# Side-chain swaps in a minibinder against a nucleoside/nucleotide kinase family protein

The target was a nucleoside/nucleotide kinase family protein from Actinomycetota.

Target sequence: MSSTVGLADLVARAHDLLRQAERTGERAVIGVVGAPGAGKSTLVDALLAALAAAPPEGATADWVAHLPMDGFHLADAQLDRLGRRDRKGAPDTFDARGYAASLRRARTEREHTVFVPGFERELEQPIASALAVRPEARLVLTEGNYLLLGADGDADHLAQGWGEVRALLDATWYVAVPDAVRRERLVARHVRFGKTPAAAAAWVDEVDEPNARLVGAGRDRADLVIDPDRVG

Starting minibinder: MVDLASMSKEEIYELAYERMREALAREAGLTMEEFDRVAAALPPEQAALLERMRTNWSSELYRKVQPAIRAEAERQRRR

Structure prediction before any mutation:
Amino acid sequence: MSSTVGLADLVARAHDLLRQAERTGERAVIGVVGAPGAGKSTLVDALLAALAAAPPEGATADWVAHLPMDGFHLADAQLDRLGRRDRKGAPDTFDARGYAASLRRARTEREHTVFVPGFERELEQPIASALAVRPEARLVLTEGNYLLLGADGDADHLAQGWGEVRALLDATWYVAVPDAVRRERLVARHVRFGKTPAAAAAWVDEVDEPNARLVGAGRDRADLVIDPDRVG
Amino acid sequence: MVDLASMSKEEIYELAYERMREALAREAGLTMEEFDRVAAALPPEQAALLERMRTNWSSELYRKVQPAIRAEAERQRRR
Repeated sequence: MSSTVGLADLVARAHDLLRQAERTGERAVIGVVGAPGAGKSTLVDALLAALAAAPPEGATADWVAHLPMDGFHLADAQLDRLGRRDRKGAPDTFDARGYAASLRRARTEREHTVFVPGFERELEQPIASALAVRPEARLVLTEGNYLLLGADGDADHLAQGWGEVRALLDATWYVAVPDAVRRERLVARHVRFGKTPAAAAAWVDEVDEPNARLVGAGRDRADLVIDPDRVG
Repeated sequence: MVDLASMSKEEIYELAYERMREALAREAGLTMEEFDRVAAALPPEQAALLERMRTNWSSELYRKVQPAIRAEAERQRRR
């Protein structure tokens, strides 16, 4: 008999968090975390659909705001200034404190729209105010690689602001697939977005995989571990 | 609350699609009958995005469709 977590269970957990947060007038924040290429967006898309199918009483289907970590990439110009362009995607190539500030606003500011950055994949740049948490939103779903990093005790990760990010999450759901599957997906993704196969493999080995090891070290600190290919 | 545990993935997506159509209509100030006329008049690229929400839903598709619905609703009101 399978013991995998399904969409119905995840939706039920989201509704429990909603009820808890609304007792103090806040929105709950659910963090979907996992290594690069693990399938976070696959889970997020499925979860958003299931949540839209089952809104709380009085809400419309668009009751969940989606606020991805990727909008908080430092712009390439800043990465160049800092000498970090060759490690784009590492923890210190994000504005973690800006992300925390946006999450804090998303939790508490229910009387107006909170505008947040999004990431434009074709430009590979953050775009200011590309996304919104509207007053109708009752719950926030965020996802990213480094959501558990602030719980590892590392002084650099805390100084970067990942502890503040971690503290603003009411739940952390870790997305896991076998490393070989994840690596293969990453290489294919980089090729699809314009790298040669050799350049894609090198980037994966030199940049993505060190980052994946940092993320993977935090797996046991998550509230749930989920295989995104086996939900629902 | 809807009993998702008894539903297939396809059934969940179909229900999400119907509820999201209702949300799109509400945001544009449309009845569902008016929404259907607006949707039928969308340019083909935008109509295809709306239809894809039925089987490949994402928040990104919803955000692309919202302004198309509003623009076409405004066009129909001016006639």

All structures here were computed, so every effect on binding is a prediction rather than a measurement.

## Binder helices 1 and 4

The first round tried p.Arg19Ala in binder helix 1, where the arginine lay against target Ala53 and Pro55 and hydrogen-bonded to the Ala53 backbone. The predicted verdict was strongly detrimental. The variant could not be placed reliably on the target, which suggested that a methyl group was too short to stand in for the arginine.

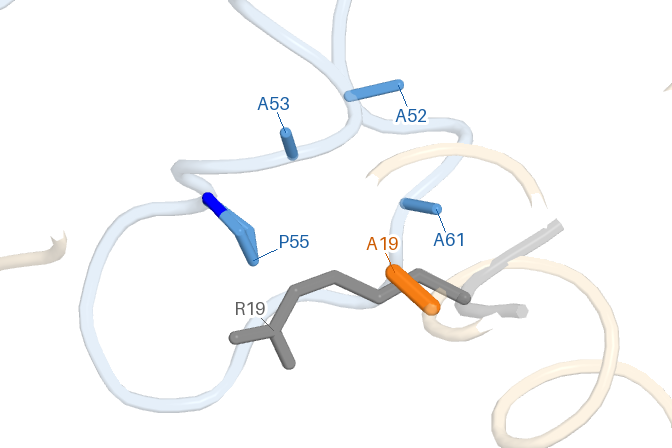
The p.Arg19Ala swap near target Ala53 and Pro55, with the old side chain gray, the new one orange and target residues blue. Only one of the repeated predictions is pictured each time, with dashes for its possible hydrogen bonds; a bond that most other predictions lack is treated as absent in the text.

Round two brought p.Arg63Gln to helix 4, replacing an arginine that rested on target Leu131. With this swap, affinity was expected to increase, and the variant became the running best. Gln63 hydrogen-bonded to the backbone of target Ala132 and leaned on target Arg134, while binder Glu60 took over the Leu131 contact. A neutral amide probably made a better neighbor for Arg134 than another positive charge.

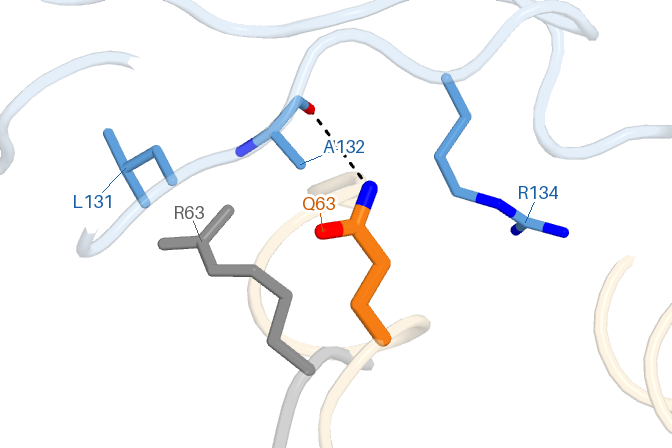
The p.Arg63Gln swap with target Leu131, Ala132 and Arg134.

In round three, p.Ala16Lys lengthened a helix 1 residue that sat against target Ala49. Following the swap, the target was predicted to be bound far worse than by the running best. Lys16 reached target Ala49, Ala52 and Ala53, but binder Lys9 and Gln63 lost their hydrogen bonds to the target backbone. A long, charged side chain may have wedged itself between closely fitted helices.

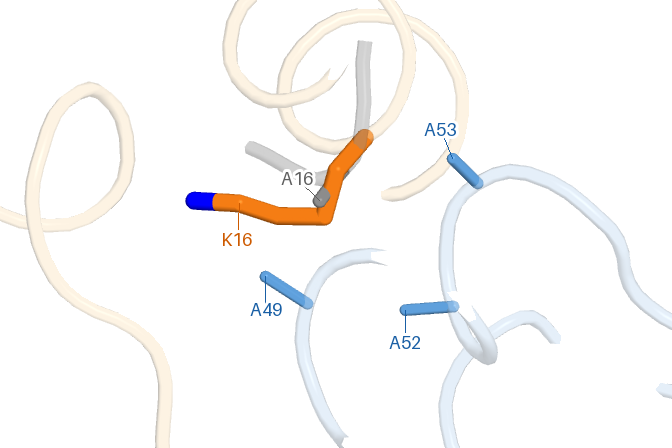
The p.Ala16Lys swap facing target Ala49, Ala52 and Ala53.

Round four tested p.Gln63Asn, shortening the side chain that met target Arg134 and the Ala132 backbone. The variant was computed to be much weaker. Asn63 held no lasting contact, and binder Tyr62 came away from target Asp62. Asparagine offered the same amide on a stem one methylene shorter, so reach seemed to matter.

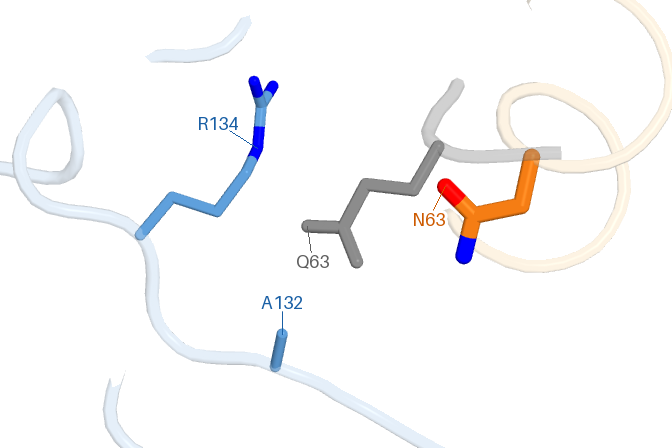
The p.Gln63Asn swap beside target Ala132 and Arg134.

Round five made p.Arg19Lys, at the arginine that spanned target Ala53 and Pro55. With lysine there, affinity was expected to stay about level, and the running best kept Arg19. Lys19 still lay on Ala53 but lacked both the hydrogen bond and the Pro55 contact. Set beside the alanine result, this implied that a long, perhaps positively charged, side chain mattered more than that particular bond.

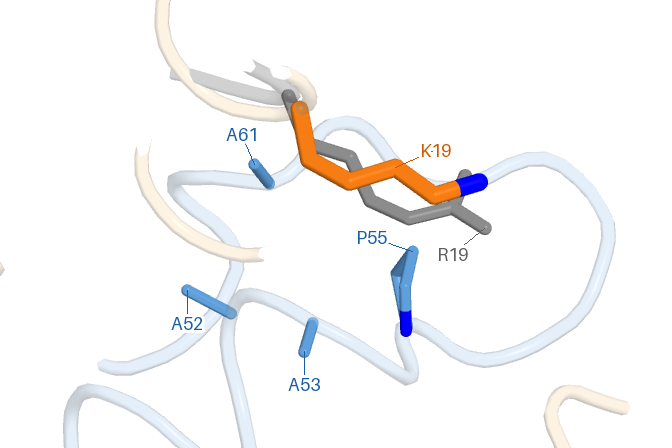
The p.Arg19Lys swap near target Ala52, Ala53 and Pro55.

In round six, p.Glu60Lys reversed the charge of the helix 4 residue touching target Leu131. After this change, modeled binding fell far below that of the running best. Lys60 stayed on Leu131, but binder Gln63 parted from target Arg134, and binder Lys9 lost its hydrogen bond to the target Val231 backbone. The positive charge may have disturbed the seating of helix 4.

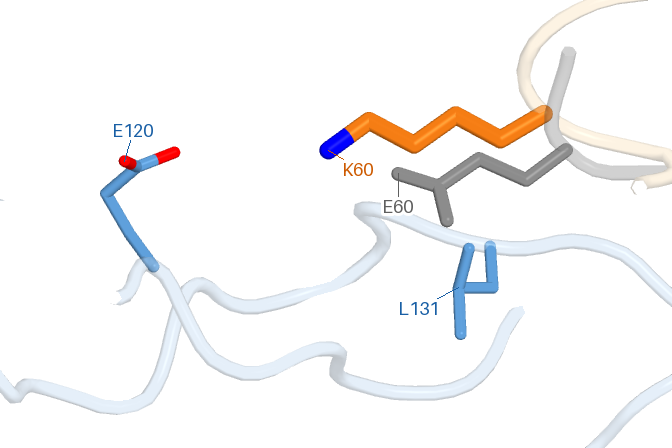
The p.Glu60Lys swap with target Glu120 and Leu131.

## The aromatic residues at binder positions 57 and 62

Round seven tried p.Trp57Phe in a binder loop, where tryptophan covered target Asp45, Leu48 and Ala49. The predicted verdict was beneficial, and Phe57 joined Gln63 in the running best. The smaller ring kept Leu48 and Ala49 while leaving Asp45. Binder Ala16 gained contact with target Ala52 and Ala53, although binder Lys9 lost its bond to target Val231. Trimming the ring plausibly let helix 1 settle closer.

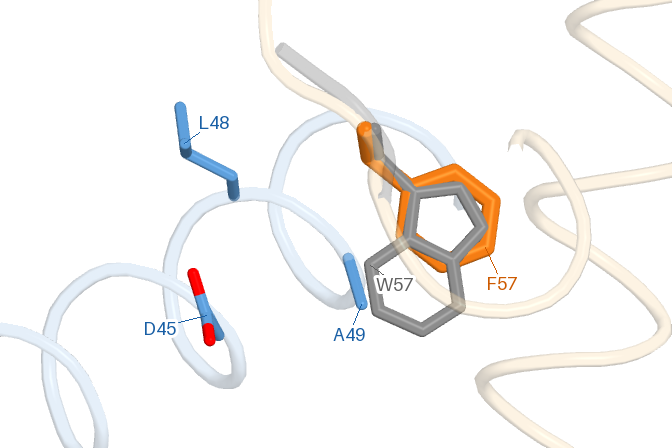
The p.Trp57Phe swap against target Asp45, Leu48 and Ala49.

Round eight introduced p.Tyr62Asp in helix 4, where the tyrosine lay against the identically numbered target Asp62. In this case, affinity was expected to drop sharply. The new aspartate found no stable partner, and binder Ala16 and Met20 each lost a contact, despite new hydrogen bonds from binder Tyr13 and the Phe57 backbone. Losing the ring and bringing two acids near each other were both likely costs.

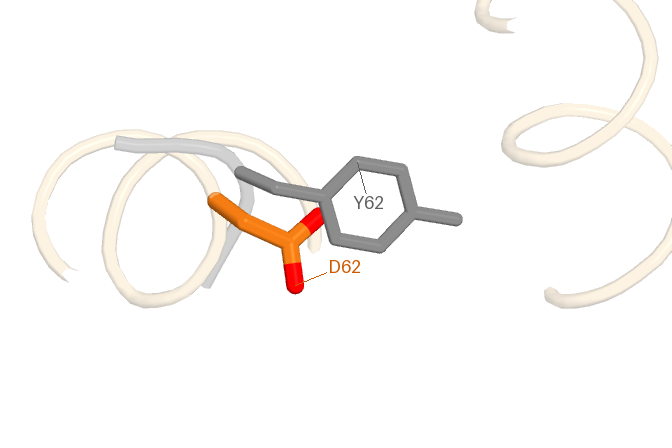
The p.Tyr62Asp swap, with the old binder laid onto the new pose and no target residue close enough to draw.

Round nine replaced the same ring beside target Asp62 through p.Tyr62Gln. Following this swap, the target was predicted to be held less tightly than by the running best. Gln62 also made no lasting contact, and binder Glu60 slipped off target Leu131. Since a neutral replacement lost ground too, the ring itself probably contributed, with charge repulsion perhaps explaining the larger penalty for aspartate.

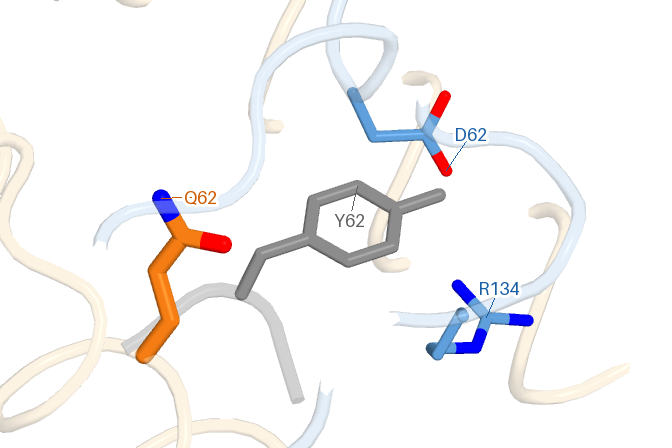
The p.Tyr62Gln swap near target Asp62 and Arg134.

## The target's alanine-rich helix and the strand at Leu131

In round ten, p.Ile12Leu altered a helix 1 residue nestled against target Ala49 and Ala50. The computed effect was detrimental. Leu12 touched the same pair, but binder Ala16 lost target Ala52 and Ala53, and binder Met20 lost target Asp62. Moving the side chain's branch point may have been enough to shift the helix.

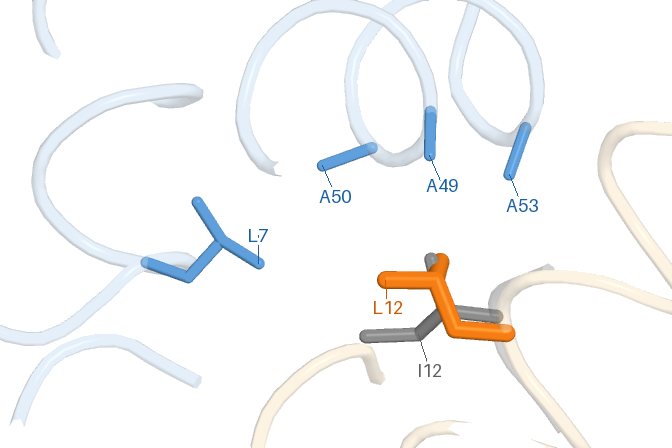
The p.Ile12Leu swap among target Leu7, Ala49, Ala50 and Ala53.

Round eleven tested p.Glu60Arg, again at the glutamate resting on target Leu131. With arginine in place, affinity was expected to decrease. Arg60 kept that contact and formed a salt bridge with target Glu120, while binder Glu27 came near the like-charged target Asp62. Both basic replacements had now lost ground, suggesting that positive charge suited this position poorly, though the salt bridge may have softened the cost.

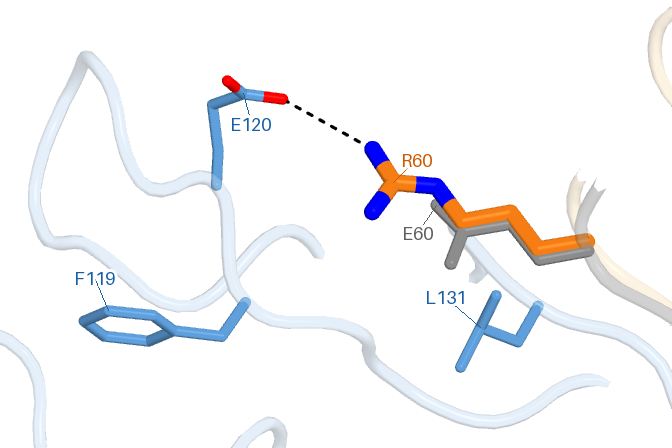
The p.Glu60Arg swap with target Phe119, Glu120 and Leu131.

Round twelve made p.Tyr13His in helix 1, where tyrosine lay across target Ala46 and Ala49. After the swap, the target was predicted to be bound about as well as by the running best, which retained Tyr13. His13 only grazed Ala49, so the tyrosine's broader contact apparently added little.

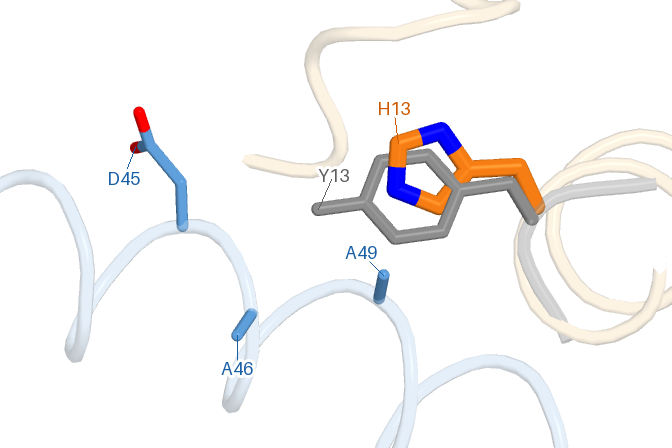
The p.Tyr13His swap near target Asp45, Ala46 and Ala49.

In round thirteen, p.Leu15Arg changed a helix 1 leucine that leaned on target Ala53. The modeled verdict was unfavorable. Arg15 kept the contact and hydrogen-bonded to the Ala53 backbone, while binder Arg19 lost its own bond there. The bond had merely changed hands, and the likely price was a second positive charge near Arg19 in place of a hydrophobic group.

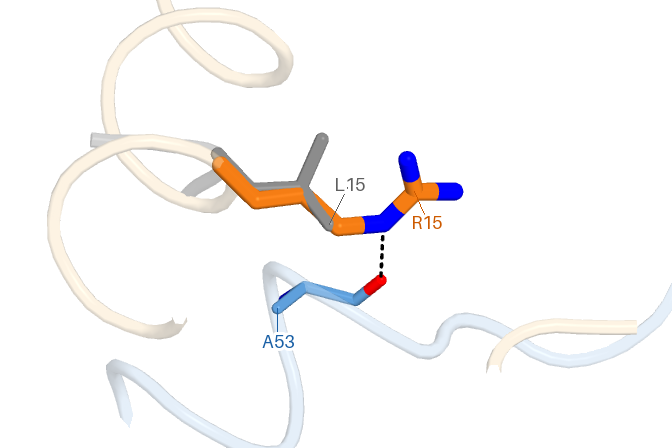
The p.Leu15Arg swap beside target Ala53.

Round fourteen tried p.Phe57Ile, removing the ring that sat on target Leu48 and Ala49. With this substitution, a steep fall in affinity was predicted. Ile57 touched both residues, but binder Ala16 lost target Ala52. Those contacts hardly explained the size of the effect, although a flat ring may have filled the site better than a branched chain.

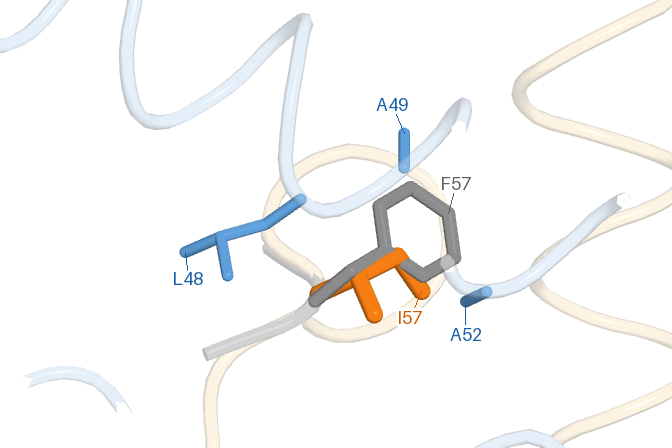
The p.Phe57Ile swap against target Leu48, Ala49 and Ala52.

## The binder's amino-terminal region and helix 4

Round fifteen brought p.Glu10Ala to a helix 1 position with no persistent target contact. Following it, predicted binding roughly matched the running best, and the swap was not carried forward. Ala10 was no more engaged than the glutamate, as might be expected of a position outside the interface.

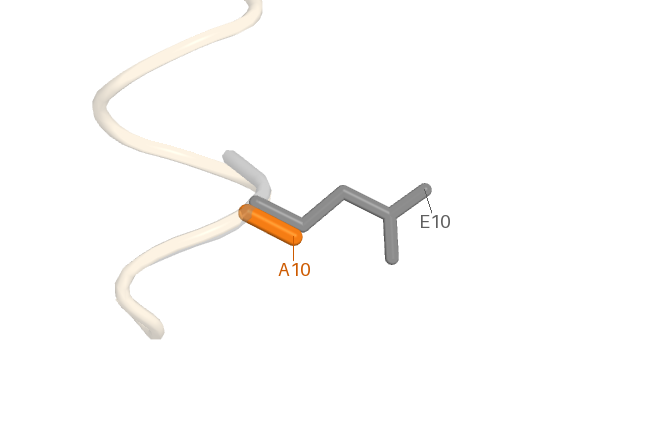
The p.Glu10Ala swap, with no target residue near enough to draw.

In round sixteen, p.Ala16Ile enlarged the residue that by then fitted against target Ala49, Ala52 and Ala53. The computed verdict was severely detrimental. No dependable bound arrangement emerged. Charged lysine and hydrophobic isoleucine had both fared badly here, pointing to size as the probable limit.

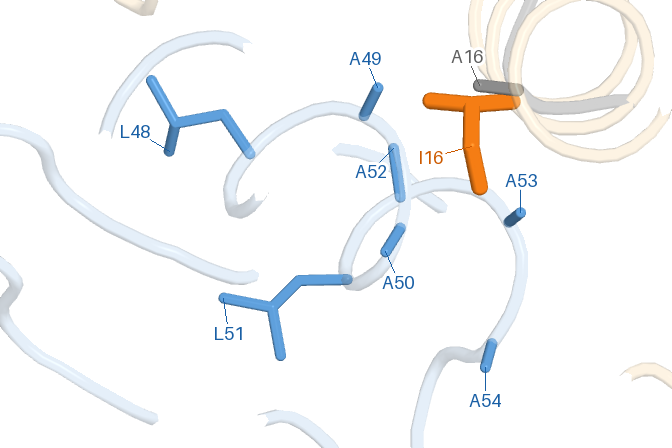
The p.Ala16Ile variant laid onto the earlier design's pose, beside target residues Leu48 through Ala54.

Round seventeen tested p.Leu4Lys in the binder's amino-terminal loop, where leucine contacted target Ala8, Val11 and Ala54. In that event, affinity was expected to decline. Lys4 only brushed Ala54, presumably because its charged tip favored water over this nonpolar patch.

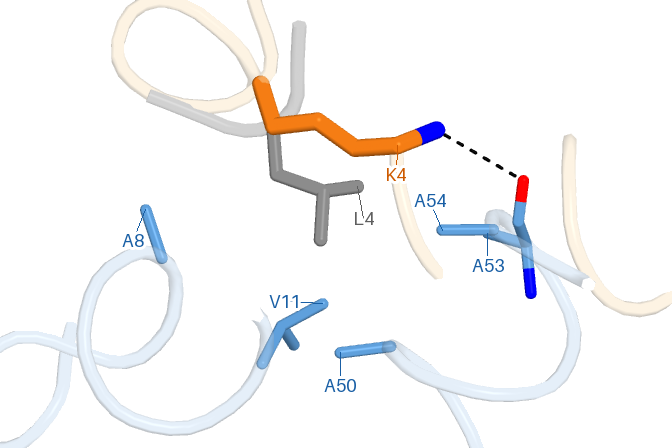
The p.Leu4Lys swap near target Ala8, Val11 and Ala54.

Round eighteen made p.Gln66Leu in helix 4, where glutamine just skimmed target Arg134. Following the swap, the target was predicted to be bound better than by the running best, and Leu66 was kept. The leucine touched Arg134 just as lightly, and binder Arg26 lost contact with target Thr60. The contacts did not explain the gain, though leucine's good helix propensity may have played a part.

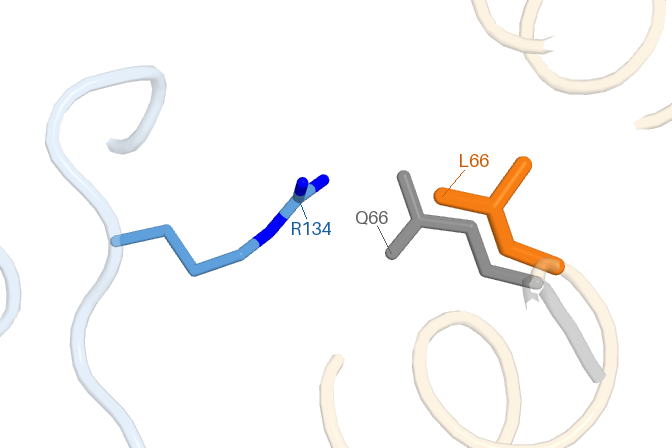
The p.Gln66Leu swap beside target Arg134.

## The interface as a whole

The best design overall combined p.Trp57Phe, p.Arg63Gln and p.Gln66Leu, and its predicted binding ranked far above that of the starting minibinder.

Final sequence: MVDLASMSKEEIYELAYERMREALAREAGLTMEEFDRVAAALPPEQAALLERMRTNFSSELYQKVLPAIRAEAERQRRR

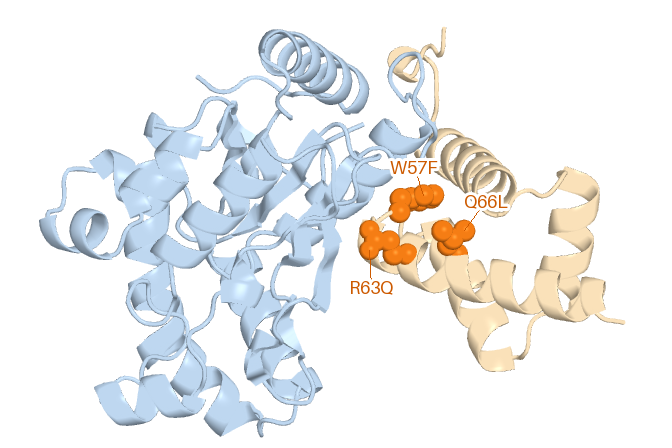
The final complex, with the target pale blue, the binder pale orange and side chains that differ from the start as orange spheres.

The predictions favored a close, mostly nonpolar fit to the target helix running through Leu48 to Ala53. On the binder, that meant a small alanine at 16, isoleucine rather than leucine at 12, leucines at 4 and 15, and a long arginine or lysine at 19. Position 57 did best with an aromatic ring, phenylalanine ahead of tryptophan.

On binder helix 4, the models preferred glutamate at 60 against target Leu131, tyrosine at 62 against target Asp62, and a glutamine at 63 long enough to reach the target Ala132 backbone. Leucine was favored at 66 for unclear reasons, while positions 10 and 13 tolerated the swaps tried.

The predictions argued against bulk at 16, truncation at 19 or 63, loss of the rings at 57 and 62, and positive charge at 4, 15, 60 or 63. A new hydrogen bond or salt bridge was not enough by itself to improve modeled binding.